The target is a DUF503 domain-containing protein from Saccharospirillaceae.

Target sequence: MTLHIRLIELERYLPDVSNDADLQRAFGPLKRYCREQANRALTLAPFSDTDRGEAALVIIGTDKGQIETEVRALEEWMEANLPGQMLRLEANWL

Starting minibinder sequence: MSEELKEEVKELIDELRGMTIEELEKKAEESIEDPDVNVEGFEKTAEELKEKGEDIALRMFIAAFIIIQFIGNN

Modelled complex:
Amino acid sequence: MTLHIRLIELERYLPDVSNDADLQRAFGPLKRYCREQANRALTLAPFSDTDRGEAALVIIGTDKGQIETEVRALEEWMEANLPGQMLRLEANWL
Amino acid sequence: MSEELKEEVKELIDELRGMTIEELEKKAEESIEDPDVNVEGFEKTAEELKEKGEDIALRMFIAAFIIIQFIGNN
């Protein structure tokens, strides 16, 4: 069994976030997305007194093609379900 | 994250690949440095996967938890 691990690092522009509670709420849908499947885990960078939020997400699986398809679906999903705008998304194999 | 942290994560992943599920569980418990981490949610999900006999999913779940805790702590 070979495990493949995709690291997704992202930064979002979040103009209406002014404290950590706002930041947690803005990422709420992504936190729920990660809880829906056991092969995903998310961490949020702490609130930095900026209008930006950063997160790191790992997706683990046995099929690289399936993981890449999931990442593309996730990008589209985030634009429909998260506030603000994506400033940066980097995806790398670990 | 920094190139140094990326190398540390890759070393961690190599270590996890060699572990049994019991070793992974112990490592996961050791990775929890902040008492505010949702330990109950992690333990509940892991127990459900064990009861179902889903060993591959269980390994993936525990590994993802360890890796993300490591990234979040550094």
């Amino acid at each position: 069994m070979t495990l493949h691990i995709r690291l997704i690092e992202l930064e979002r522009y979040l103009p209406d976030v002014s404290n950590d509670a706002d930041l947690q709420r803005a990422f709420g849908p992504l936190k729920r997305y990660c809880r829906e499947q056991a092969n995903r885990a998310l961490t949020l960078a702490p609130f930095s007194d900026t209008d930006r939020g950063e997160a790191a997400l790992v997706i683990i699986g046995t099929d690289k093609g399936q993981i890449e398809t999931e990442v593309r679906a996730l990008e589209e999903w985030m634009e429909a379900n998260l506030p603000g705008q994506m400033l940066r998304l980097e995806a790398n194999w670990l | 994250m920094s190139e140094e942290l990326k190398e540390e994560v890759k070393e961690l992943i190599d270590e996890l690949r060699g572990m049994t599920i019991e070793e992974l569980e112990k490592k996961a418990e050791e990775s929890i440095e902040d008492p505010d981490v949702n330990v109950e949610g992690f333990e509940k999900t892991a127990e459900e996967l064990k009861e179902k006999g889903e060993d591959i999913a269980l390994r993936m779940f525990i590994a993802a938890f360890i890796i993300i805790q490591f990234i979040g702590n550094n």

All structures and binding changes described here are computational predictions, not experimental observations.

## Variant 1: R17E

The predicted effect of R17E on binding is negative, so the starting sequence remains the working design. R17, in helix 1 of the binder, donates a hydrogen bond to the backbone of target L3. Glutamate is shorter and cannot donate that bond, which may explain the loss, although the variant has no reliable bound structure to confirm it.

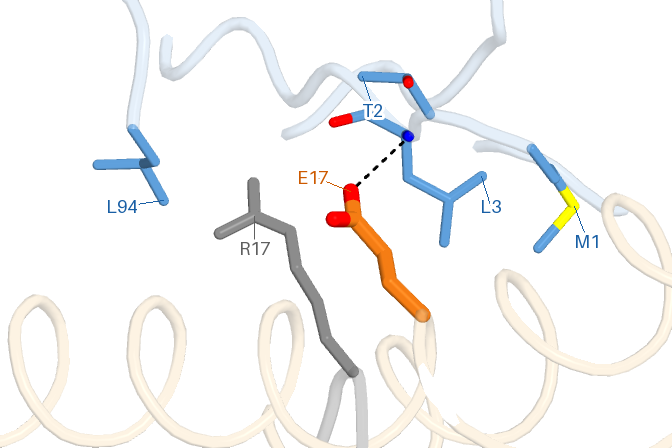
R17E is shown near target M1, L3 and L94, with the old side chain gray, the new one orange and target residues blue. Here and below, any dashes link polar atoms that lie close in one sampled model; only those that persist from model to model count as bonds in the text.

## Variant 2: R59E/A64L

R59E/A64L is classified as affinity-reducing in the prediction and is dropped. In binder helix 4, R59 grazes target M1 and A64 rests against target I60. The edited binder cannot be placed with confidence. Leucine may crowd a space suited to alanine, but its effect cannot be separated from that of the charge reversal.

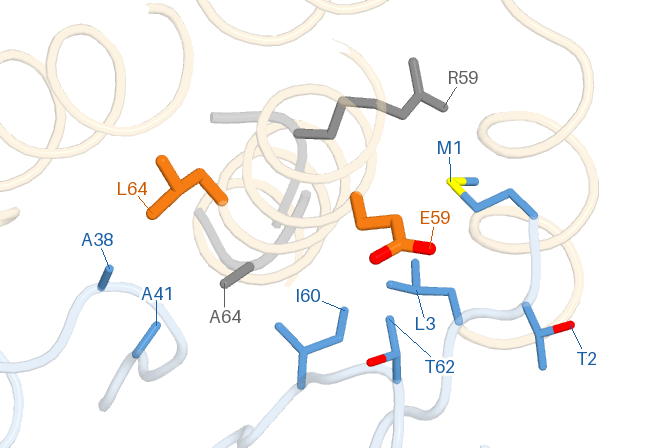
R59E/A64L is shown with nearby target residues, including M1, L3 and I60.

## Variant 3: F61M

The F61M variant is predicted to bind the target about as well as the working design, and F61 stays. Phenylalanine and methionine both pack from helix 4 against A38 in a target loop, which suggests that this nonpolar contact does not require an aromatic ring.

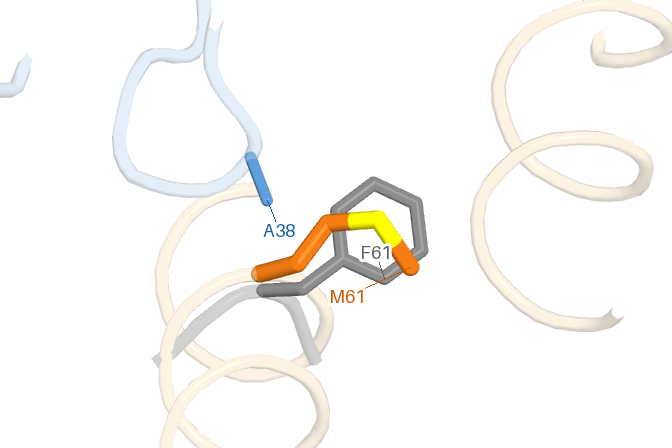
F61M is shown beside target A38.

## Variant 4: I68F

Computed binding strength is lower for I68F than for the working design. Binder I68 projects from helix 4 into a patch formed by target strand residues A41, L42, T43, A56, L57 and V58. With phenylalanine, no dependable complex emerges. The ring is still hydrophobic but is probably too bulky or too flat for this site.

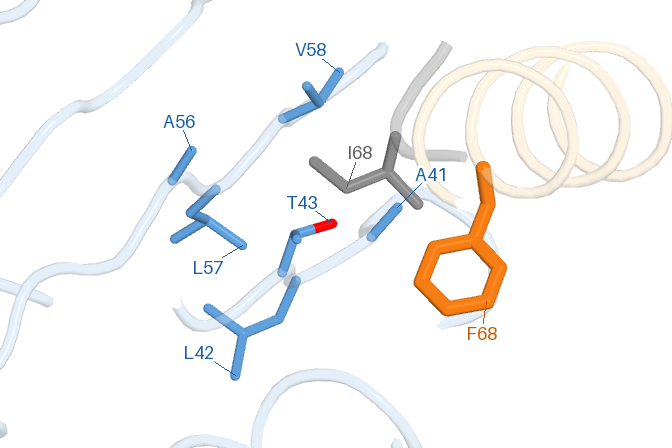
I68F is shown against target A41 to T43 and A56 to V58.

## Variant 5: I68N

In this binder, I68N sharply reduces predicted binding. Isoleucine's packing across the target strands gives way to an uncertain binding geometry. Asparagine would bring a polar amide into a largely nonpolar patch, probably without partners to replace its hydrogen bonds to water. Together with I68F, this suggests that the site selects for both shape and hydrophobicity.

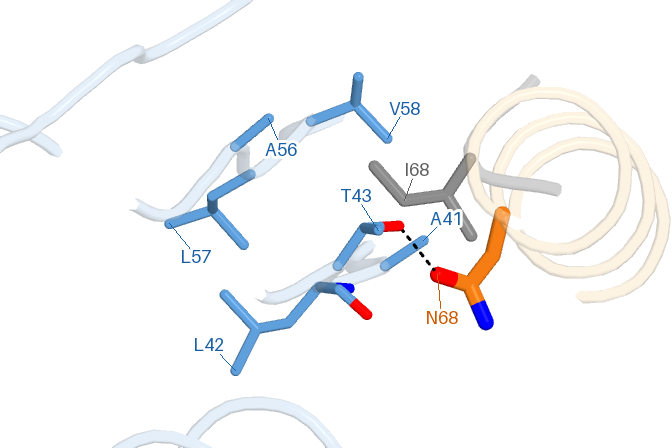
I68N is shown with target residues including A41, T43 and V58.

## Variant 6: F65H

The modelled effect of F65H on binding is neutral, and the edit is not kept. In helix 4, F65 only brushes target A41, whereas histidine packs against it. Binder I71 also settles onto target L7. These closer contacts bring no clear advantage, so added contact alone is a poor guide to the outcome.

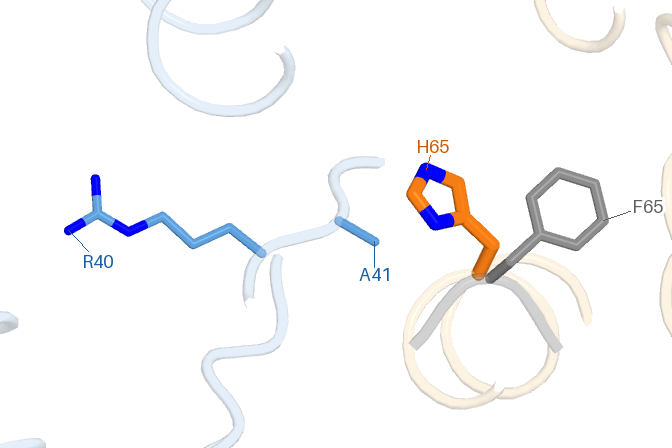
F65H is shown beside target R40 and A41.

## Variant 7: G41H

The prediction classes G41H as strongly affinity-enhancing, and this variant becomes the working design. G41, in binder helix 3, makes no consistent contact with the target, while histidine reaches R35 on a target helix. An imidazole ring can lie against an arginine side chain, and that packing plausibly extends the interface. Replacing a flexible glycine may also steady the binder helix.

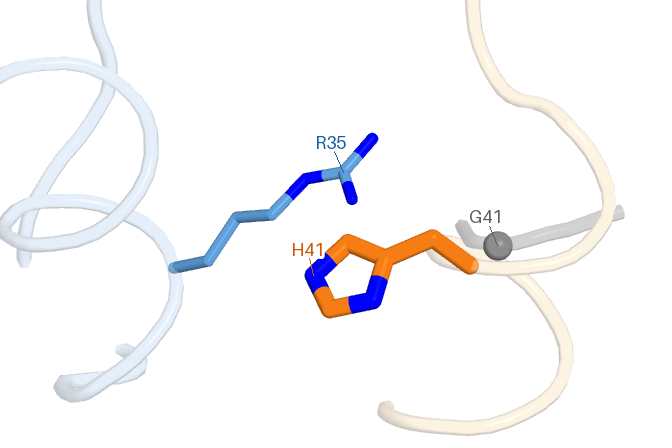
G41H is shown next to target R35.

## Variant 8: I71M

Against this target, the I71M variant is expected to be a far worse binder than the working design, which now carries H41. I71 in helix 4 makes only light contact with target L7, A56 and V58, yet the methionine variant has no well-defined bound position. A compact, branched side chain may fit these strands better than a long, flexible one.

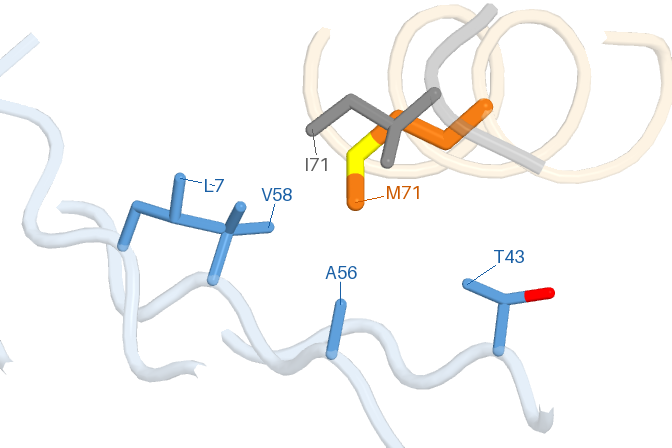
I71M is shown with target L7, T43, A56 and V58.

## Variant 9: I71L

Predicted binding strength for I71L is far below that of the working design, so I71 is retained. Leucine matches isoleucine in size but branches one carbon farther from the backbone, and the complex again becomes uncertain. Both substitutions point to a preference for isoleucine's shape, although its slight contacts with target L7, A56 and V58 do not explain losses this large.

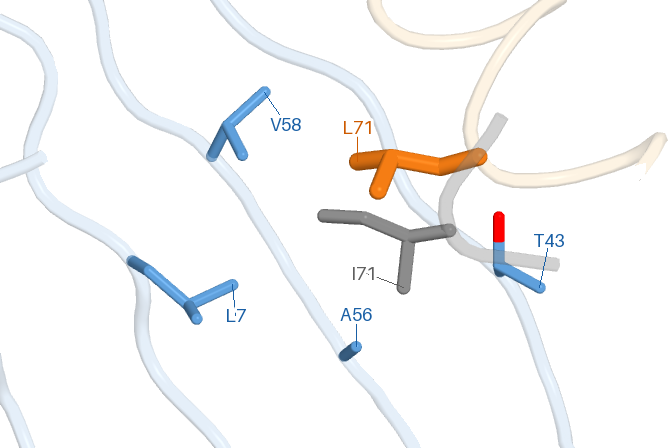
I71L is shown facing target L7, T43, A56 and V58.

## Variant 10: M1T

M1T greatly reduces modelled binding and is rejected. Binder M1, in the N-terminal loop, packs against target L7 and forms a backbone hydrogen bond with target E9. Threonine holds no lasting contact, and packing gained between binder I67 and target I5 does not compensate. The longer methionine side chain probably anchors the terminus where its backbone can meet the target strand.

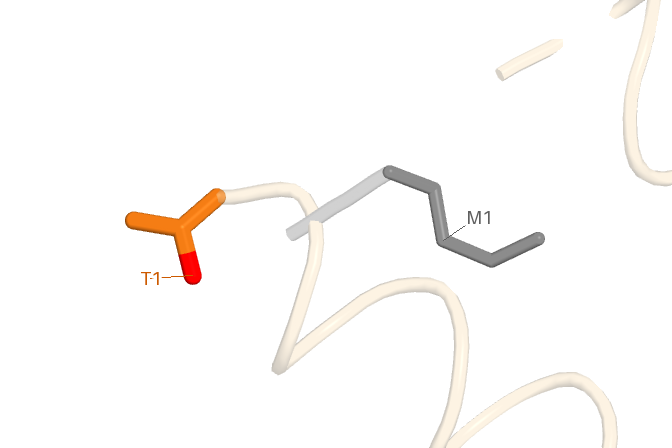
M1T is shown with the old binder superimposed on the new pose.

## Variant 11: N38Q/I68W

The computed effect of N38Q/I68W on binding is strongly negative. In the working design, N38 in helix 3 grazes target R35, and I68 occupies the patch around target A41 and V58. The variant yields no trustworthy arrangement of the two chains. Crowding by tryptophan would agree with the I68F result, but neither edit is tested alone.

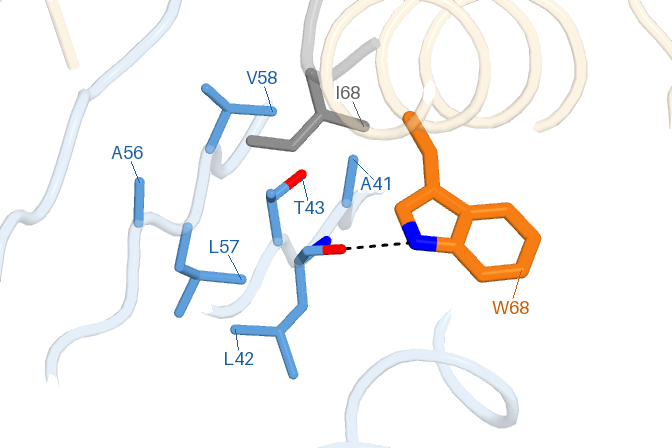
I68W is shown against target A41 to T43 and A56 to V58.

## Variant 12: V37D/N38D

V37D/N38D is predicted to be strongly affinity-enhancing, and both edits join H41 in the working design. Previously, binder V37 has no stable target contact and N38 only skims target R35. Each aspartate now forms salt bridges with target K31 and R35. Placing an acidic patch on helix 3 opposite these basic helix residues probably drives the gain, though the share of each edit is unknown.

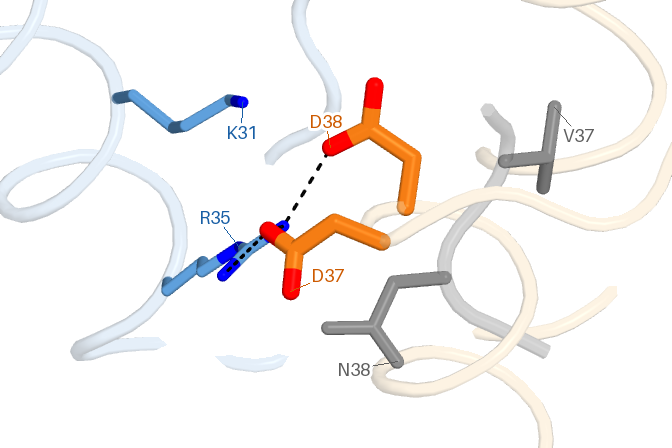
V37D/N38D is shown opposite target K31 and R35.

## Variant 13: I56E/G72S

The I56E/G72S variant is modelled as about as good a binder as the working design and is not carried forward. In helix 4, E56 packs against target M1 as isoleucine does. S72 turns a marginal contact with target T43 into packing and a hydrogen bond, and binder I67 closes onto target I5. The edits may each matter little, or their effects may cancel.

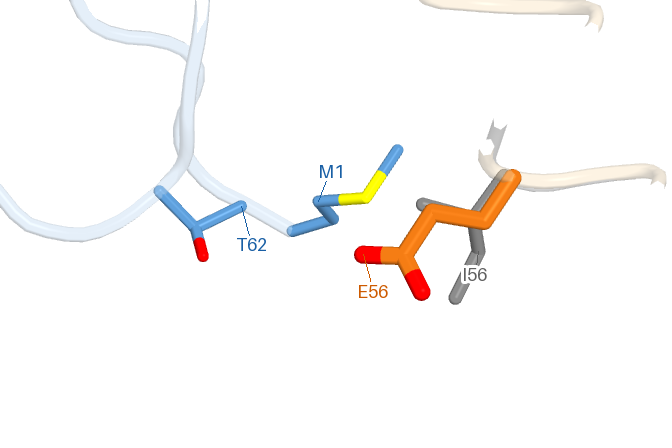
I56E is shown near target M1 and T62.

## Variant 14: K6L

Expected binding strength for K6L is level with the working design, which keeps K6. This helix 1 lysine forms a salt bridge with target E9, whereas leucine merely brushes target L94. Binder M1 gains packing against target E9, and binder I68 trades target V58 for A56. Either the salt bridge contributes little or these adjustments offset its loss.

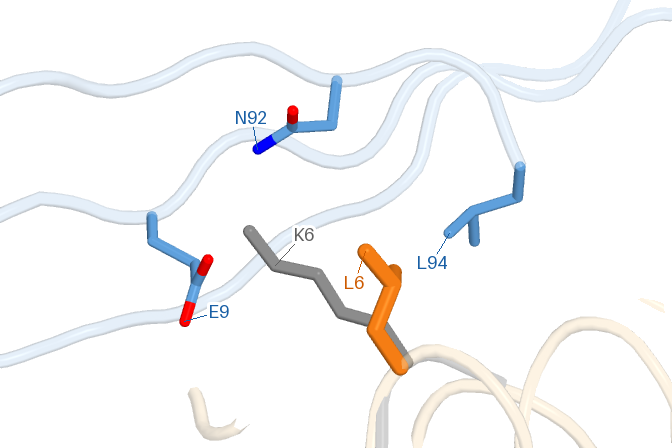
K6L is shown with target E9, N92 and L94.

## Variant 15: I67T/I71L

In this binder, I67T/I71L reduces predicted binding. I67 in helix 4 lies lightly against target I5, V58 and I60, while threonine grazes target V58 and L94. L71 keeps faint contact with target L7 and V58 but loses T43 and A56. A poorer nonpolar fit is plausible. I71L alone is unfavorable in an earlier working design, so the contribution of I67T remains unclear.

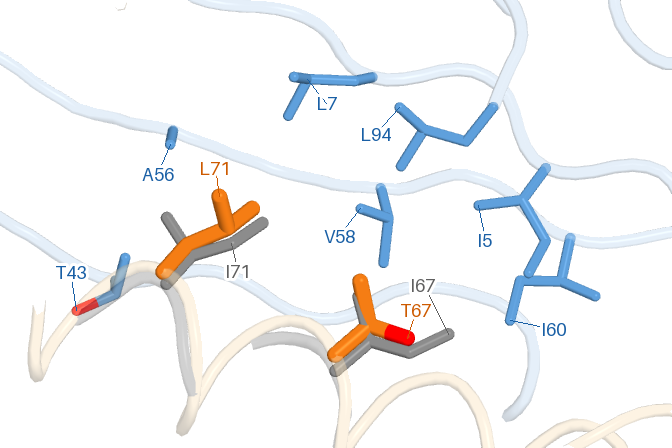
I67T/I71L is shown with target residues including I5, L7, V58 and L94.

## Variant 16: A63G/I67A

The predicted effect of A63G/I67A on binding is strongly negative. Binder position 63 stays in slight contact with target I60, but A67 no longer reaches target I5, V58 or I60. Packing gained by binder M1 on target E9 and by binder I68 on target A56 does not rescue the variant. Lost hydrophobic surface, a helix 4 loosened by glycine, or both could be responsible.

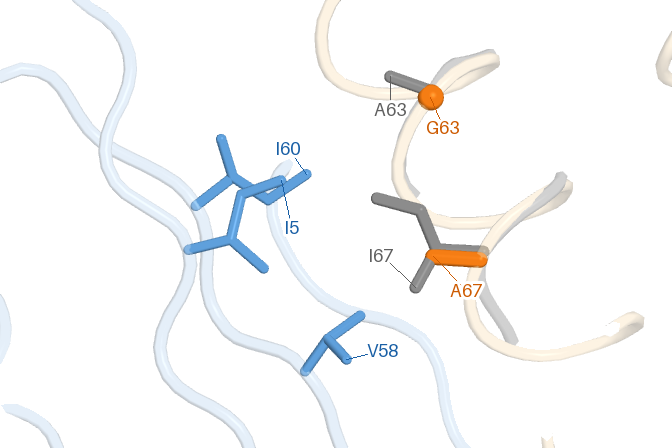
A63G/I67A is shown beside target I5, V58 and I60.

## Variant 17: G72K

The computed classification of G72K is affinity-neutral, and G72 stays. Lysine packs against target T43, which glycine scarcely reaches, and binder I67 gains packing against target I5. As in the variant containing S72, closer contact from this end of helix 4 brings no evident benefit, suggesting a tolerant position.

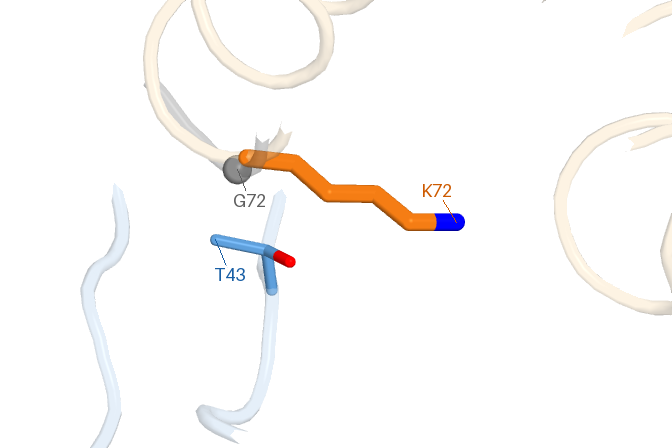
G72K is shown next to target T43.

## Variant 18: F61H

The F61H variant is predicted to bind the target better than the working design, and the edit is kept. Histidine preserves the packing against target A38 and adds a hydrogen bond to that residue's backbone. Binder M60 also gains packing against target N39, and binder I67 against target I5. Since methionine keeps the A38 packing without improving the prediction, the hydrogen bond is a likely source of the gain.

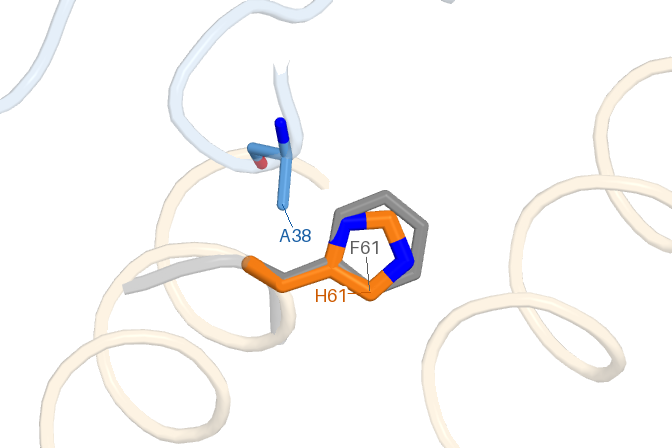
F61H is shown beside target A38.

## Final design and target preferences

The best design overall carries V37D/N38D/G41H/F61H. It is predicted to bind far better than the starting sequence, and its interface is modelled with confidence.

Final sequence: MSEELKEEVKELIDELRGMTIEELEKKAEESIEDPDDDVEHFEKTAEELKEKGEDIALRMHIAAFIIIQFIGNN

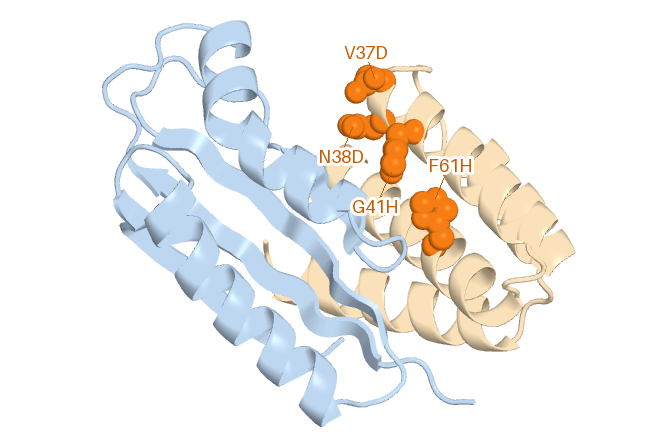
The final complex is shown with the target pale blue, the binder pale orange and the side chains that differ from the start as orange spheres.

The predictions favor a closely fitted hydrophobic face on binder helix 4, laid across the target strands. Binder M60 covers target L3, N39, I60 and G61, binder A64 and I67 meet target I60 and I5 respectively, and binder I68 fills the patch around target A41 and V58. Isoleucine is preferred over every replacement tried at 68 and 71. Alanine at 63 and 64 and isoleucine at 67 also appear worth keeping, although that evidence comes only from paired edits.

Around this face, the predictions favor polar groups with specific partners. Binder aspartates at 37 and 38 complement the basic patch of target K31 and R35, histidine at 41 packs against target R35, and histidine at 61 bonds to the backbone of target A38. On the N-terminal side, they favor binder M1, which engages target L7 and E9, and binder R17, which bonds to the backbone of target L3. Binder V9, K10 and I13 add packing around target L94 but are untested.

The changes to avoid are aromatic or polar residues at binder position 68, even conservative swaps at 71, threonine at 1, glutamate at 17, and trimming 63 and 67 together. Variants with edits at 6, 56, 65 and 72 leave predicted binding about the same, even where they add contacts.